The target was an XRE family transcriptional regulator from Pseudomonadota.

Its sequence: MSPVSELQQCPQGNPSARSLLAKNLIRLRKGKKWSQEDLALECGLHRTFVAHVERQARNISIDNIERLATAFGVPVHVLLTPQGNRTVTS

The starting nanobody: EVKLVESGGGLVQPGGSLRLSCAASGFISRDDILGWYRQTPGKQRDLVADIDYNGRPYYGDSVKGRFTISRDNTKNTVYLQMNSLKPEDTAVYYCARADLYSKKGSLYWGQGTQVTVSS

Predicted complex (target, then binder):
Amino acid sequence: MSPVSELQQCPQGNPSARSLLAKNLIRLRKGKKWSQEDLALECGLHRTFVAHVERQARNISIDNIERLATAFGVPVHVLLTPQGNRTVTS
Amino acid sequence: EVKLVESGGGLVQPGGSLRLSCAASGFISRDDILGWYRQTPGKQRDLVADIDYNGRPYYGDSVKGRFTISRDNTKNTVYLQMNSLKPEDTAVYYCARADLYSKKGSLYWGQGTQVTVSS
């Protein structure tokens, strides 16, 4: 019996971590009107590394995720939160 | 630890040329990117050019056609030939190194060399 993949536990509205990170980086970077080079310099990373992360083509350490979050002035979880987070109303 | 040693900075008149060199000591892998950034007082560092291990260059828009980056993998040295220099090229030029895999994309910097373009 194959184990159920982690993604199947929350199938709807549950994109991969790489996808979440990439989309949030692009959104936040464009909000600051930063190029990939601008973001990379702010983090002390090479622009090609940033480009690979935005293309979802590279593993990234949690330390580098923290460097990215610090560059935007946001908590780490913001980089991993789906866009348009729902609000439950009563 | 990789050390970066720059040379070749100085004072030059507008329209002149300089050649910067940077020797990287220590282990340099096939995933290393070597390059040059520059910084003026009160501003962020700016990419000038970099070059991967296979010799593929990338240039900032303000220097395309005037500057040429090259590397010699037998000496682990990167060169920046700067032609048609303008006063706006005045800056501290930093040699930089990144390894996309073993160093997780982090940039490492030399001490910098001053380039001054003035009449």
């Amino acid at each position: 019996m194959s184990p159920v993949s982690e993604l199947q536990q929350c199938p709807q509205g549950n994109p991969s971590a790489r996808s979440l990170l990439a989309k949030n980086l692009i959104r936040l970077r464009k909000g600051k009107k930063w190029s990939q080079e601008d973001l990379a310099l702010e983090c002390g990373l090479h622009r090609t590394f940033v480009a690979h992360v935005e293309r979802q083509a590279r593993n990234i350490s949690i330390d580098n995720i923290e460097r990215l979050a610090t560059a935007f002035g946001v908590p780490v979880h913001v980089l991993l939160t789906p866009q348009g987070n729902r609000t439950v109303t009563s | 630890e990789v050390k970066l040693v720059e040379s070749g900075g100085g004072l030059v008149q507008p329209g002149g040329s300089l050649r910067l060199s940077c020797a990287a000591s220590g282990f340099i892998s096939r995933d290393d990117i070597l390059g040059w950034y520059r910084q003026t007082p009160g501003k962020q560092r700016d990419l000038v050019a970099d070059i991967d291990y296979n010799g593929r260059p990338y240039y900032g828009d303000s220097v395309k056609g005037r500057f040429t980056i090259s590397r010699d993998n037998t000496k682990n040295t990167v060169y920046l030939q700067m032609n048609s220099l303008k006063p706006e090229d005045t800056a501290v030029y930093y040699c930089a190194r990144a390894d996309l895999y073993s160093k997780k994309g982090s940039l490492y910097w030399g001490q910098g060399t001053q380039v001054t373009v003035s009449s």

Every structure here was computed, and every effect on binding was predicted from those modelled interfaces rather than measured.

We began with I33T, in the binder's CDR1, and it came out far behind in the prediction. The isoleucine had rested against the target's H46. With threonine, which is shorter and more polar, the nanobody could no longer be placed reliably on the target, perhaps because that histidine had lost some support. The starting sequence remained the working design.

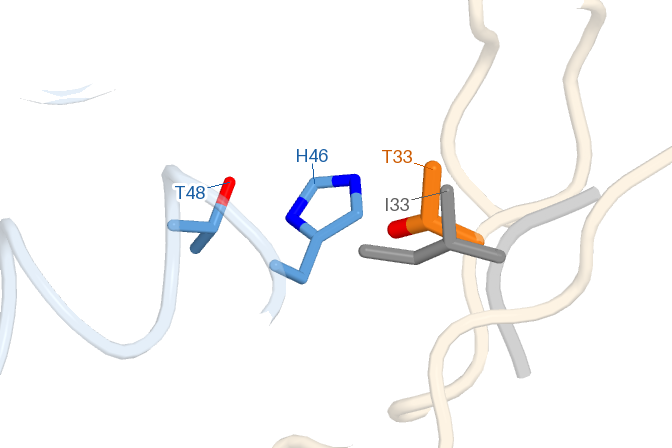
I33T near target residues H46 and T48, with the old side chain in gray, the new one in orange and the target's residues in blue. In every panel, a dashed line is a polar contact in that particular model; only those that persist from model to model count as bonds in the text.

The next variant combined D50S in CDR2 with S106G in CDR3, for a large predicted loss. The binder's D50 had made a hydrogen bond to target H46 and a salt bridge with target R47, while its S106 had hydrogen-bonded to target R67. One change removed a charge and the other a side chain, and no convincing complex emerged. Either or both could have been responsible.

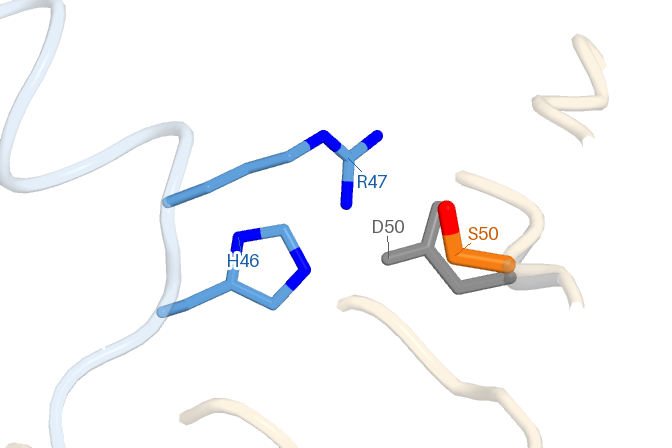
D50S beside target H46 and R47, with the variant laid onto the earlier design's pose.

Then came S106L on its own, and predicted binding was improved. The serine's hydrogen bond to target R67 gave way to a leucine lying against both L45 and R67 of the target. Remember that arginine has a stretch of hydrocarbon beneath its charged tip. Together with the nearby leucine, it probably offered a surface better suited to nonpolar packing than to a small hydroxyl group. S106L entered the working design.

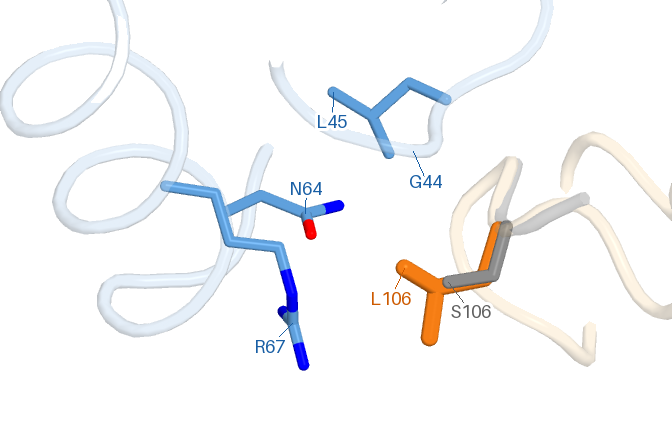
S106L among target residues G44, L45, N64 and R67.

Back in CDR1, I33Q came out ahead in the prediction. Glutamine leaned on target H46 as isoleucine had, and the binder's L100 now touched that histidine too. Since glutamine is polar, polarity alone was unlikely to explain the earlier threonine result. Reach may have mattered more, with the long, flexible side chain letting the binder settle around the ring. The working design now carried I33Q and S106L.

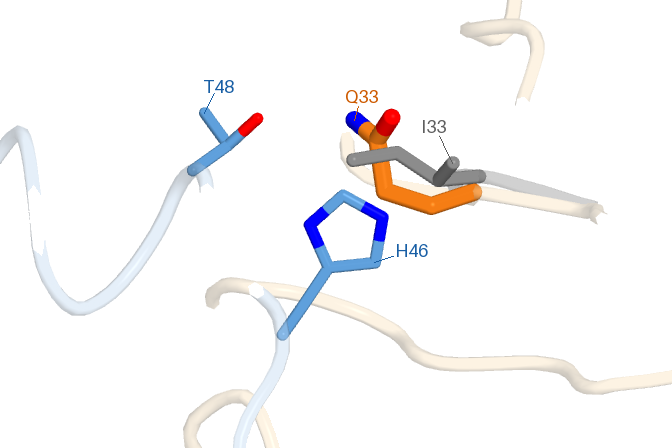
I33Q next to target H46 and T48.

With L107Y, in CDR3, the nanobody was predicted to bind much more weakly. The leucine had done two jobs: its backbone hydrogen-bonded to the backbone of target G44, and it nestled against target G44, L45 and H46. Tyrosine left the docking uncertain. Its long, flat ring may not have fitted where the two backbones came so close, and the leucine stayed.

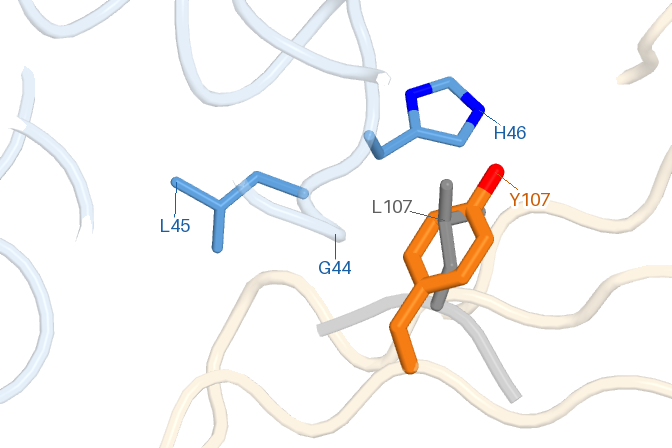
L107Y against target G44, L45 and H46, with the variant superimposed on the earlier design's pose.

Elsewhere in the same loop, S102R left predicted binding essentially unchanged. Neither the serine nor the arginine kept up any contact with the target, so the added length and positive charge apparently had little to act on. The working design kept its serine.

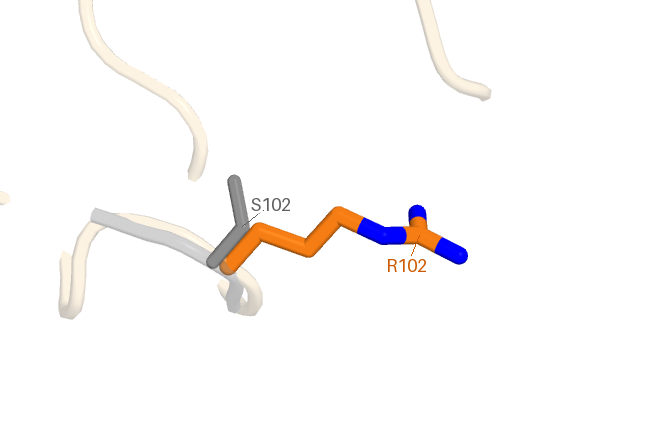
S102R, with no target residue close enough to be drawn.

Two CDR3 changes, A98F and K104R, came together, and the pair was predicted to destabilize the complex greatly. The alanine had sat against target H46. The lysine had touched target S61 and made a hydrogen bond through its backbone to target N64. A phenyl ring in place of so small a side chain could have crowded the histidine, but the variant gave no dependable arrangement to inspect, and neither change was tested alone. Both were dropped.

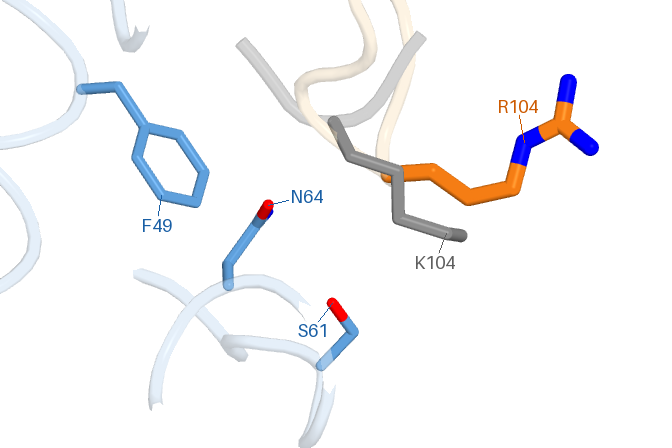
K104R with target residues F49, S61 and N64.

Another pair, Y58F in CDR2 and L107W in CDR3, fell far behind in the prediction. The binder's Y58 had lain against target R47, and its L107 along target G44, L45 and H46; afterwards, the nanobody's position was unclear. Phenylalanine kept the ring and removed only a hydroxyl, whereas tryptophan added considerable bulk. Given the tyrosine result at 107, tryptophan was the likelier cause, though a cost from Y58F could not be excluded. Neither was kept.

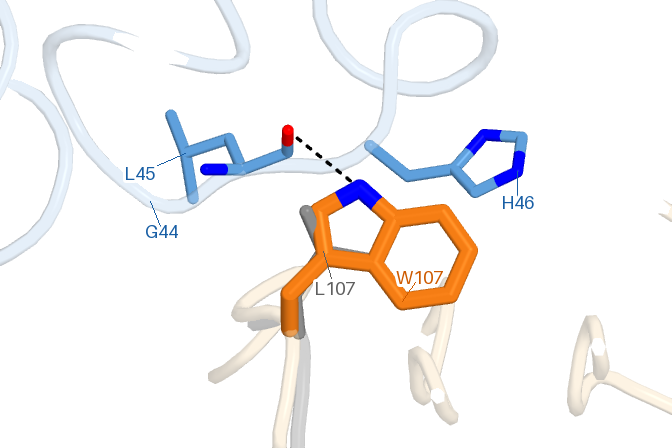
L107W alongside target G44, L45 and H46.

What about the glycine in CDR3? G105E brought a large predicted loss. The binder's G105 had formed a backbone-to-backbone hydrogen bond with target H46, and with glutamate there was no well-defined complex. Glycine allows close approaches and backbone angles that other residues find difficult, so the trouble could have been geometry, charge or both. The change was set aside.

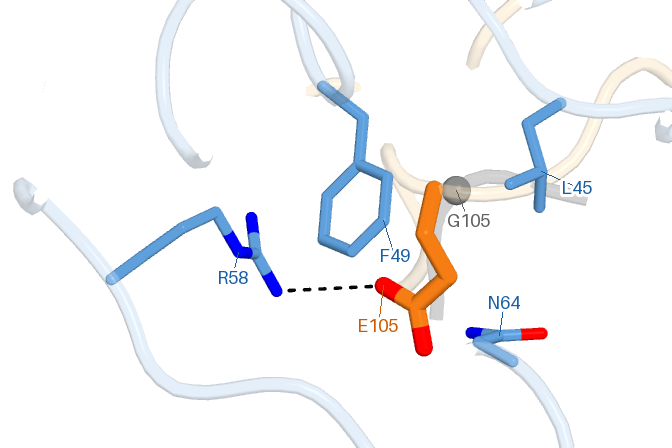
G105E with target L45, F49, R58 and N64 around it.

At the same position, G105L sharply reduced predicted binding. Once again, the arrangement that had paired the glycine's backbone with target H46 could not be recovered with any certainty. A charged side chain and a nonpolar one had now fared alike, which suggested that the issue was room or backbone shape. The working design retained G105.

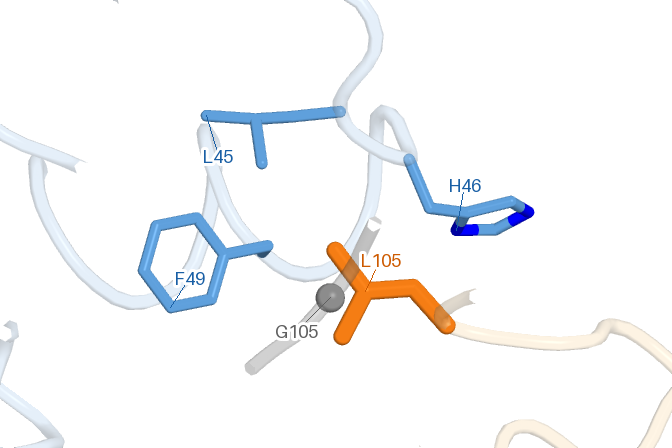
G105L near target L45, H46 and F49.

In CDR2, the D50W variant was predicted to bind far more weakly. Aspartate had served two neighbouring target residues at once, hydrogen-bonding to H46 and pairing with the positive charge of R47. Tryptophan, large and neutral, could not supply that salt bridge, and no trustworthy placement was found. A compact acid appeared to suit this spot, and D50 stayed.

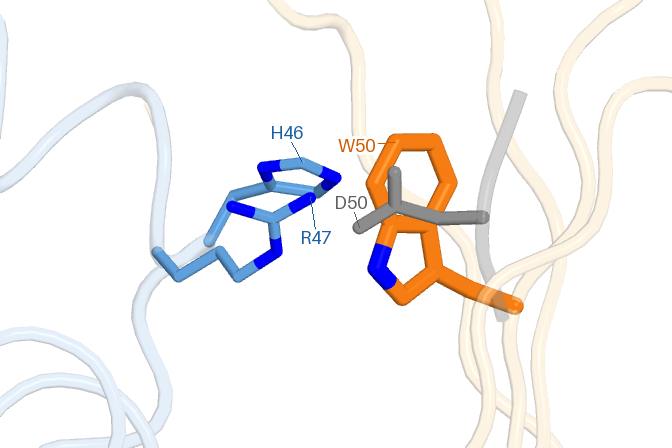
D50W beside target residues H46 and R47.

Next was L100W in CDR3, which came out a long way behind in the prediction. This leucine had fitted against target H46, T48 and F49, while its backbone hydrogen-bonded to target R58. With tryptophan, the binding mode was unresolved. Both residues are hydrophobic, so the size and rigidity of the double ring were the more plausible problem. The change was not carried forward.

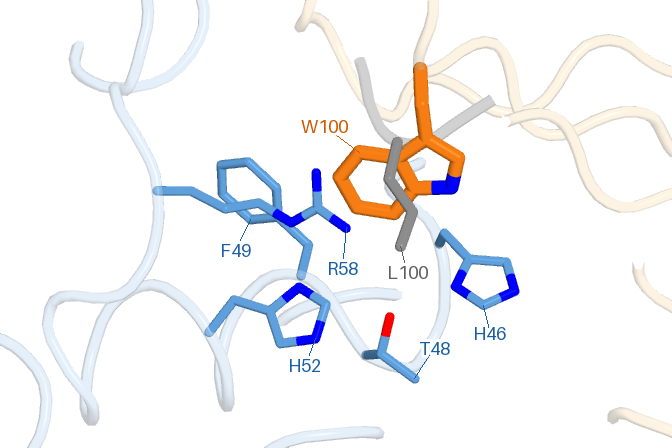
L100W among target H46, T48, F49, H52 and R58.

We returned to CDR1 with Q33T, and predicted binding was greatly reduced. Where glutamine had rested against target H46, threonine only grazed it. The binder's framework residue L47 picked up a contact with target R47, but that evidently did not compensate. Threonine had now lost to both isoleucine and glutamine, supporting the idea that this position needed enough length to reach the histidine. Glutamine remained.

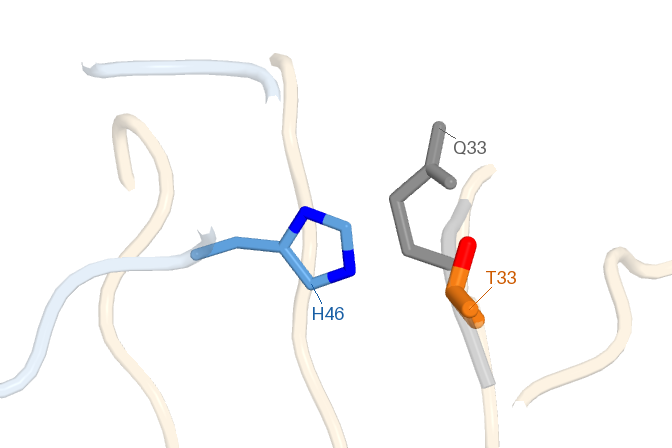
Q33T next to target H46.

The following variant joined Y101D with S102R in CDR3 and gave a predicted gain. The contacts did little to explain it: tyrosine and aspartate each just brushed target R58, and binder position 102 still had no lasting partner. Because S102R alone had made no real difference, the result pointed to Y101D, by itself or in concert with the arginine. One possibility was a loose attraction between the new negative charge and target R58. Both changes joined I33Q and S106L in the working design.

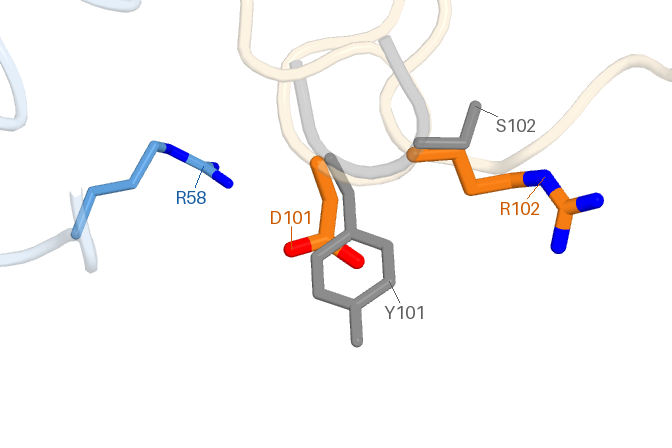
Y101D and S102R, shown with target R58.

On that background, L100E with K104Y was predicted to destabilize the complex severely. The leucine had covered target H46, T48 and F49, and the backbones of binder residues 100 and 104 had bonded to target R58 and N64, respectively. The variant had no clear seat on the target. Burying a carboxylate against a phenylalanine would probably have been costly, although the tyrosine's share could not be separated out. The working design stayed as it was.

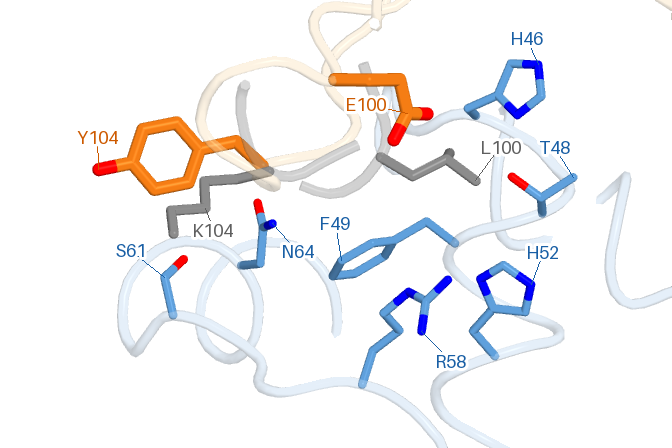
L100E and K104Y with target H46, T48, F49, H52, R58, S61 and N64.

The single change L100Y produced a large predicted loss. The contacts alone would hardly have told you so. Tyrosine lay against target H46, F49 and R58, and made hydrogen bonds to target T48 and the backbone of F49. However, the leucine's backbone bond to target R58 was gone, as was a salt bridge between that arginine and the binder's D31. The larger ring may have disturbed its surroundings at a price the new bonds could not repay, consistent with the tryptophan result. Leucine was kept.

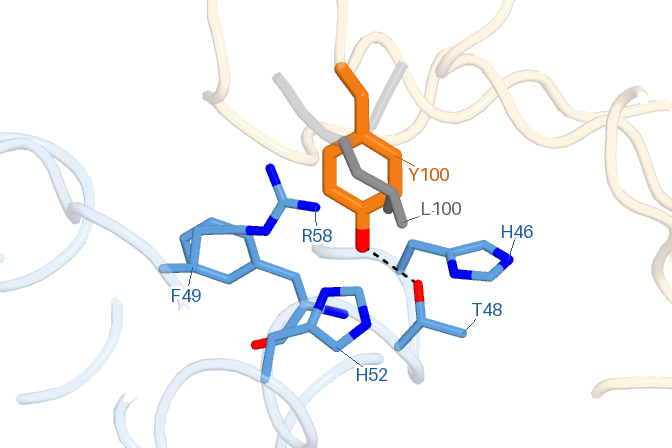
L100Y among target H46, T48, F49, H52 and R58.

With L107N, predicted binding was much reduced. Asparagine preserved the backbone hydrogen bond to target G44 and still touched target H46, but the packing against G44 and L45 disappeared. This separated the leucine's two jobs: the backbone bond was apparently insufficient without a nonpolar side chain to cover that patch. The change was discarded.

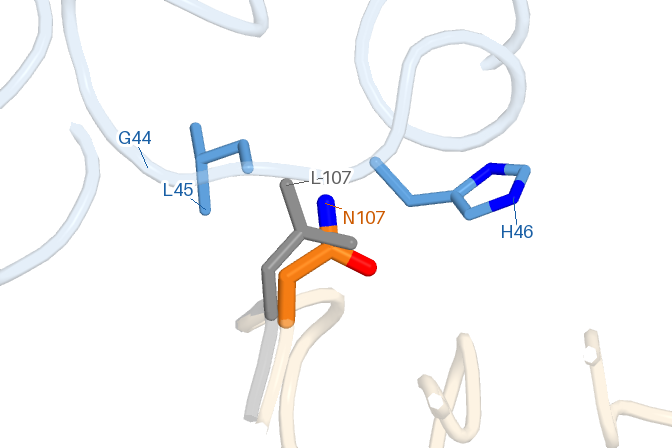
L107N alongside target G44, L45 and H46.

At that position again, L107E came out far behind in the prediction. Glutamate put a charge where leucine had covered target G44, L45 and H46, and the complex could not be modelled with confidence. Aromatic, polar and charged replacements had all fared poorly, suggesting that both the shape and the hydrophobicity of leucine mattered. L107 stayed.

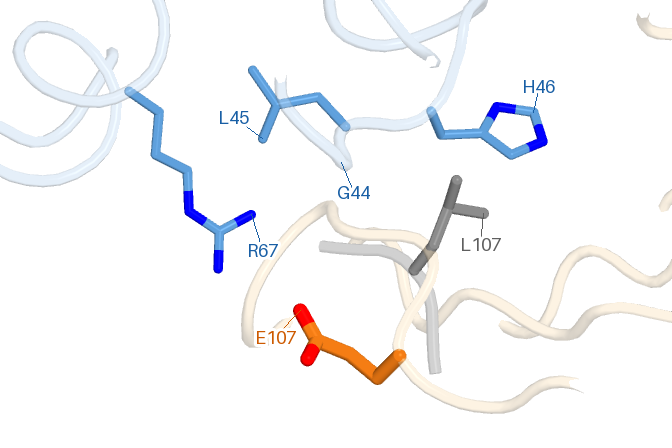
L107E near target G44, L45, H46 and R67.

The best design overall therefore carried I33Q, Y101D, S102R and S106L, and it was predicted to bind far more tightly than the start, with a confidently modelled interface.

Its sequence: EVKLVESGGGLVQPGGSLRLSCAASGFISRDDQLGWYRQTPGKQRDLVADIDYNGRPYYGDSVKGRFTISRDNTKNTVYLQMNSLKPEDTAVYYCARADLDRKKGLLYWGQGTQVTVSS

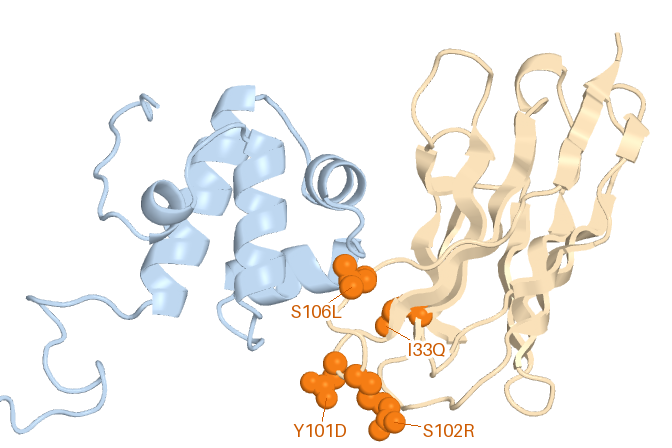
The whole final complex, with the target in pale blue, the binder in pale orange and the side chains that differ from the start as orange spheres.

So what did this target want from a binder? The predictions favored a close fit around target H46. The binder supplied that with a side chain of sufficient reach at 33, best of those tried being glutamine, a small alanine at 98, a glycine at 105 for backbone pairing, and an aspartate at 50 that also engaged target R47. Leucines were favored for the neighbouring surfaces: binder L100 against target T48 and F49, L106 against target L45 and R67, and L107 along target G44 to H46.

Around that centre, binder D31 paired with target R58, and an acid at 101 may have helped nearby. The backbone of binder K104 bonded to target N64, binder Y58 met target E37 and R47, and the framework's Y37 and L47 touched target L41 and E37, though none of these was varied alone. Binder position 102 accepted either serine or arginine.

The predictions argued against threonine at 33, replacing the acid at 50, giving 105 a sizeable side chain, putting aromatic rings at 100 or 107, and making 107 polar or charged. Above all, they favored side chains that fitted snugly around the histidine and left the existing backbone hydrogen bonds and salt bridges intact.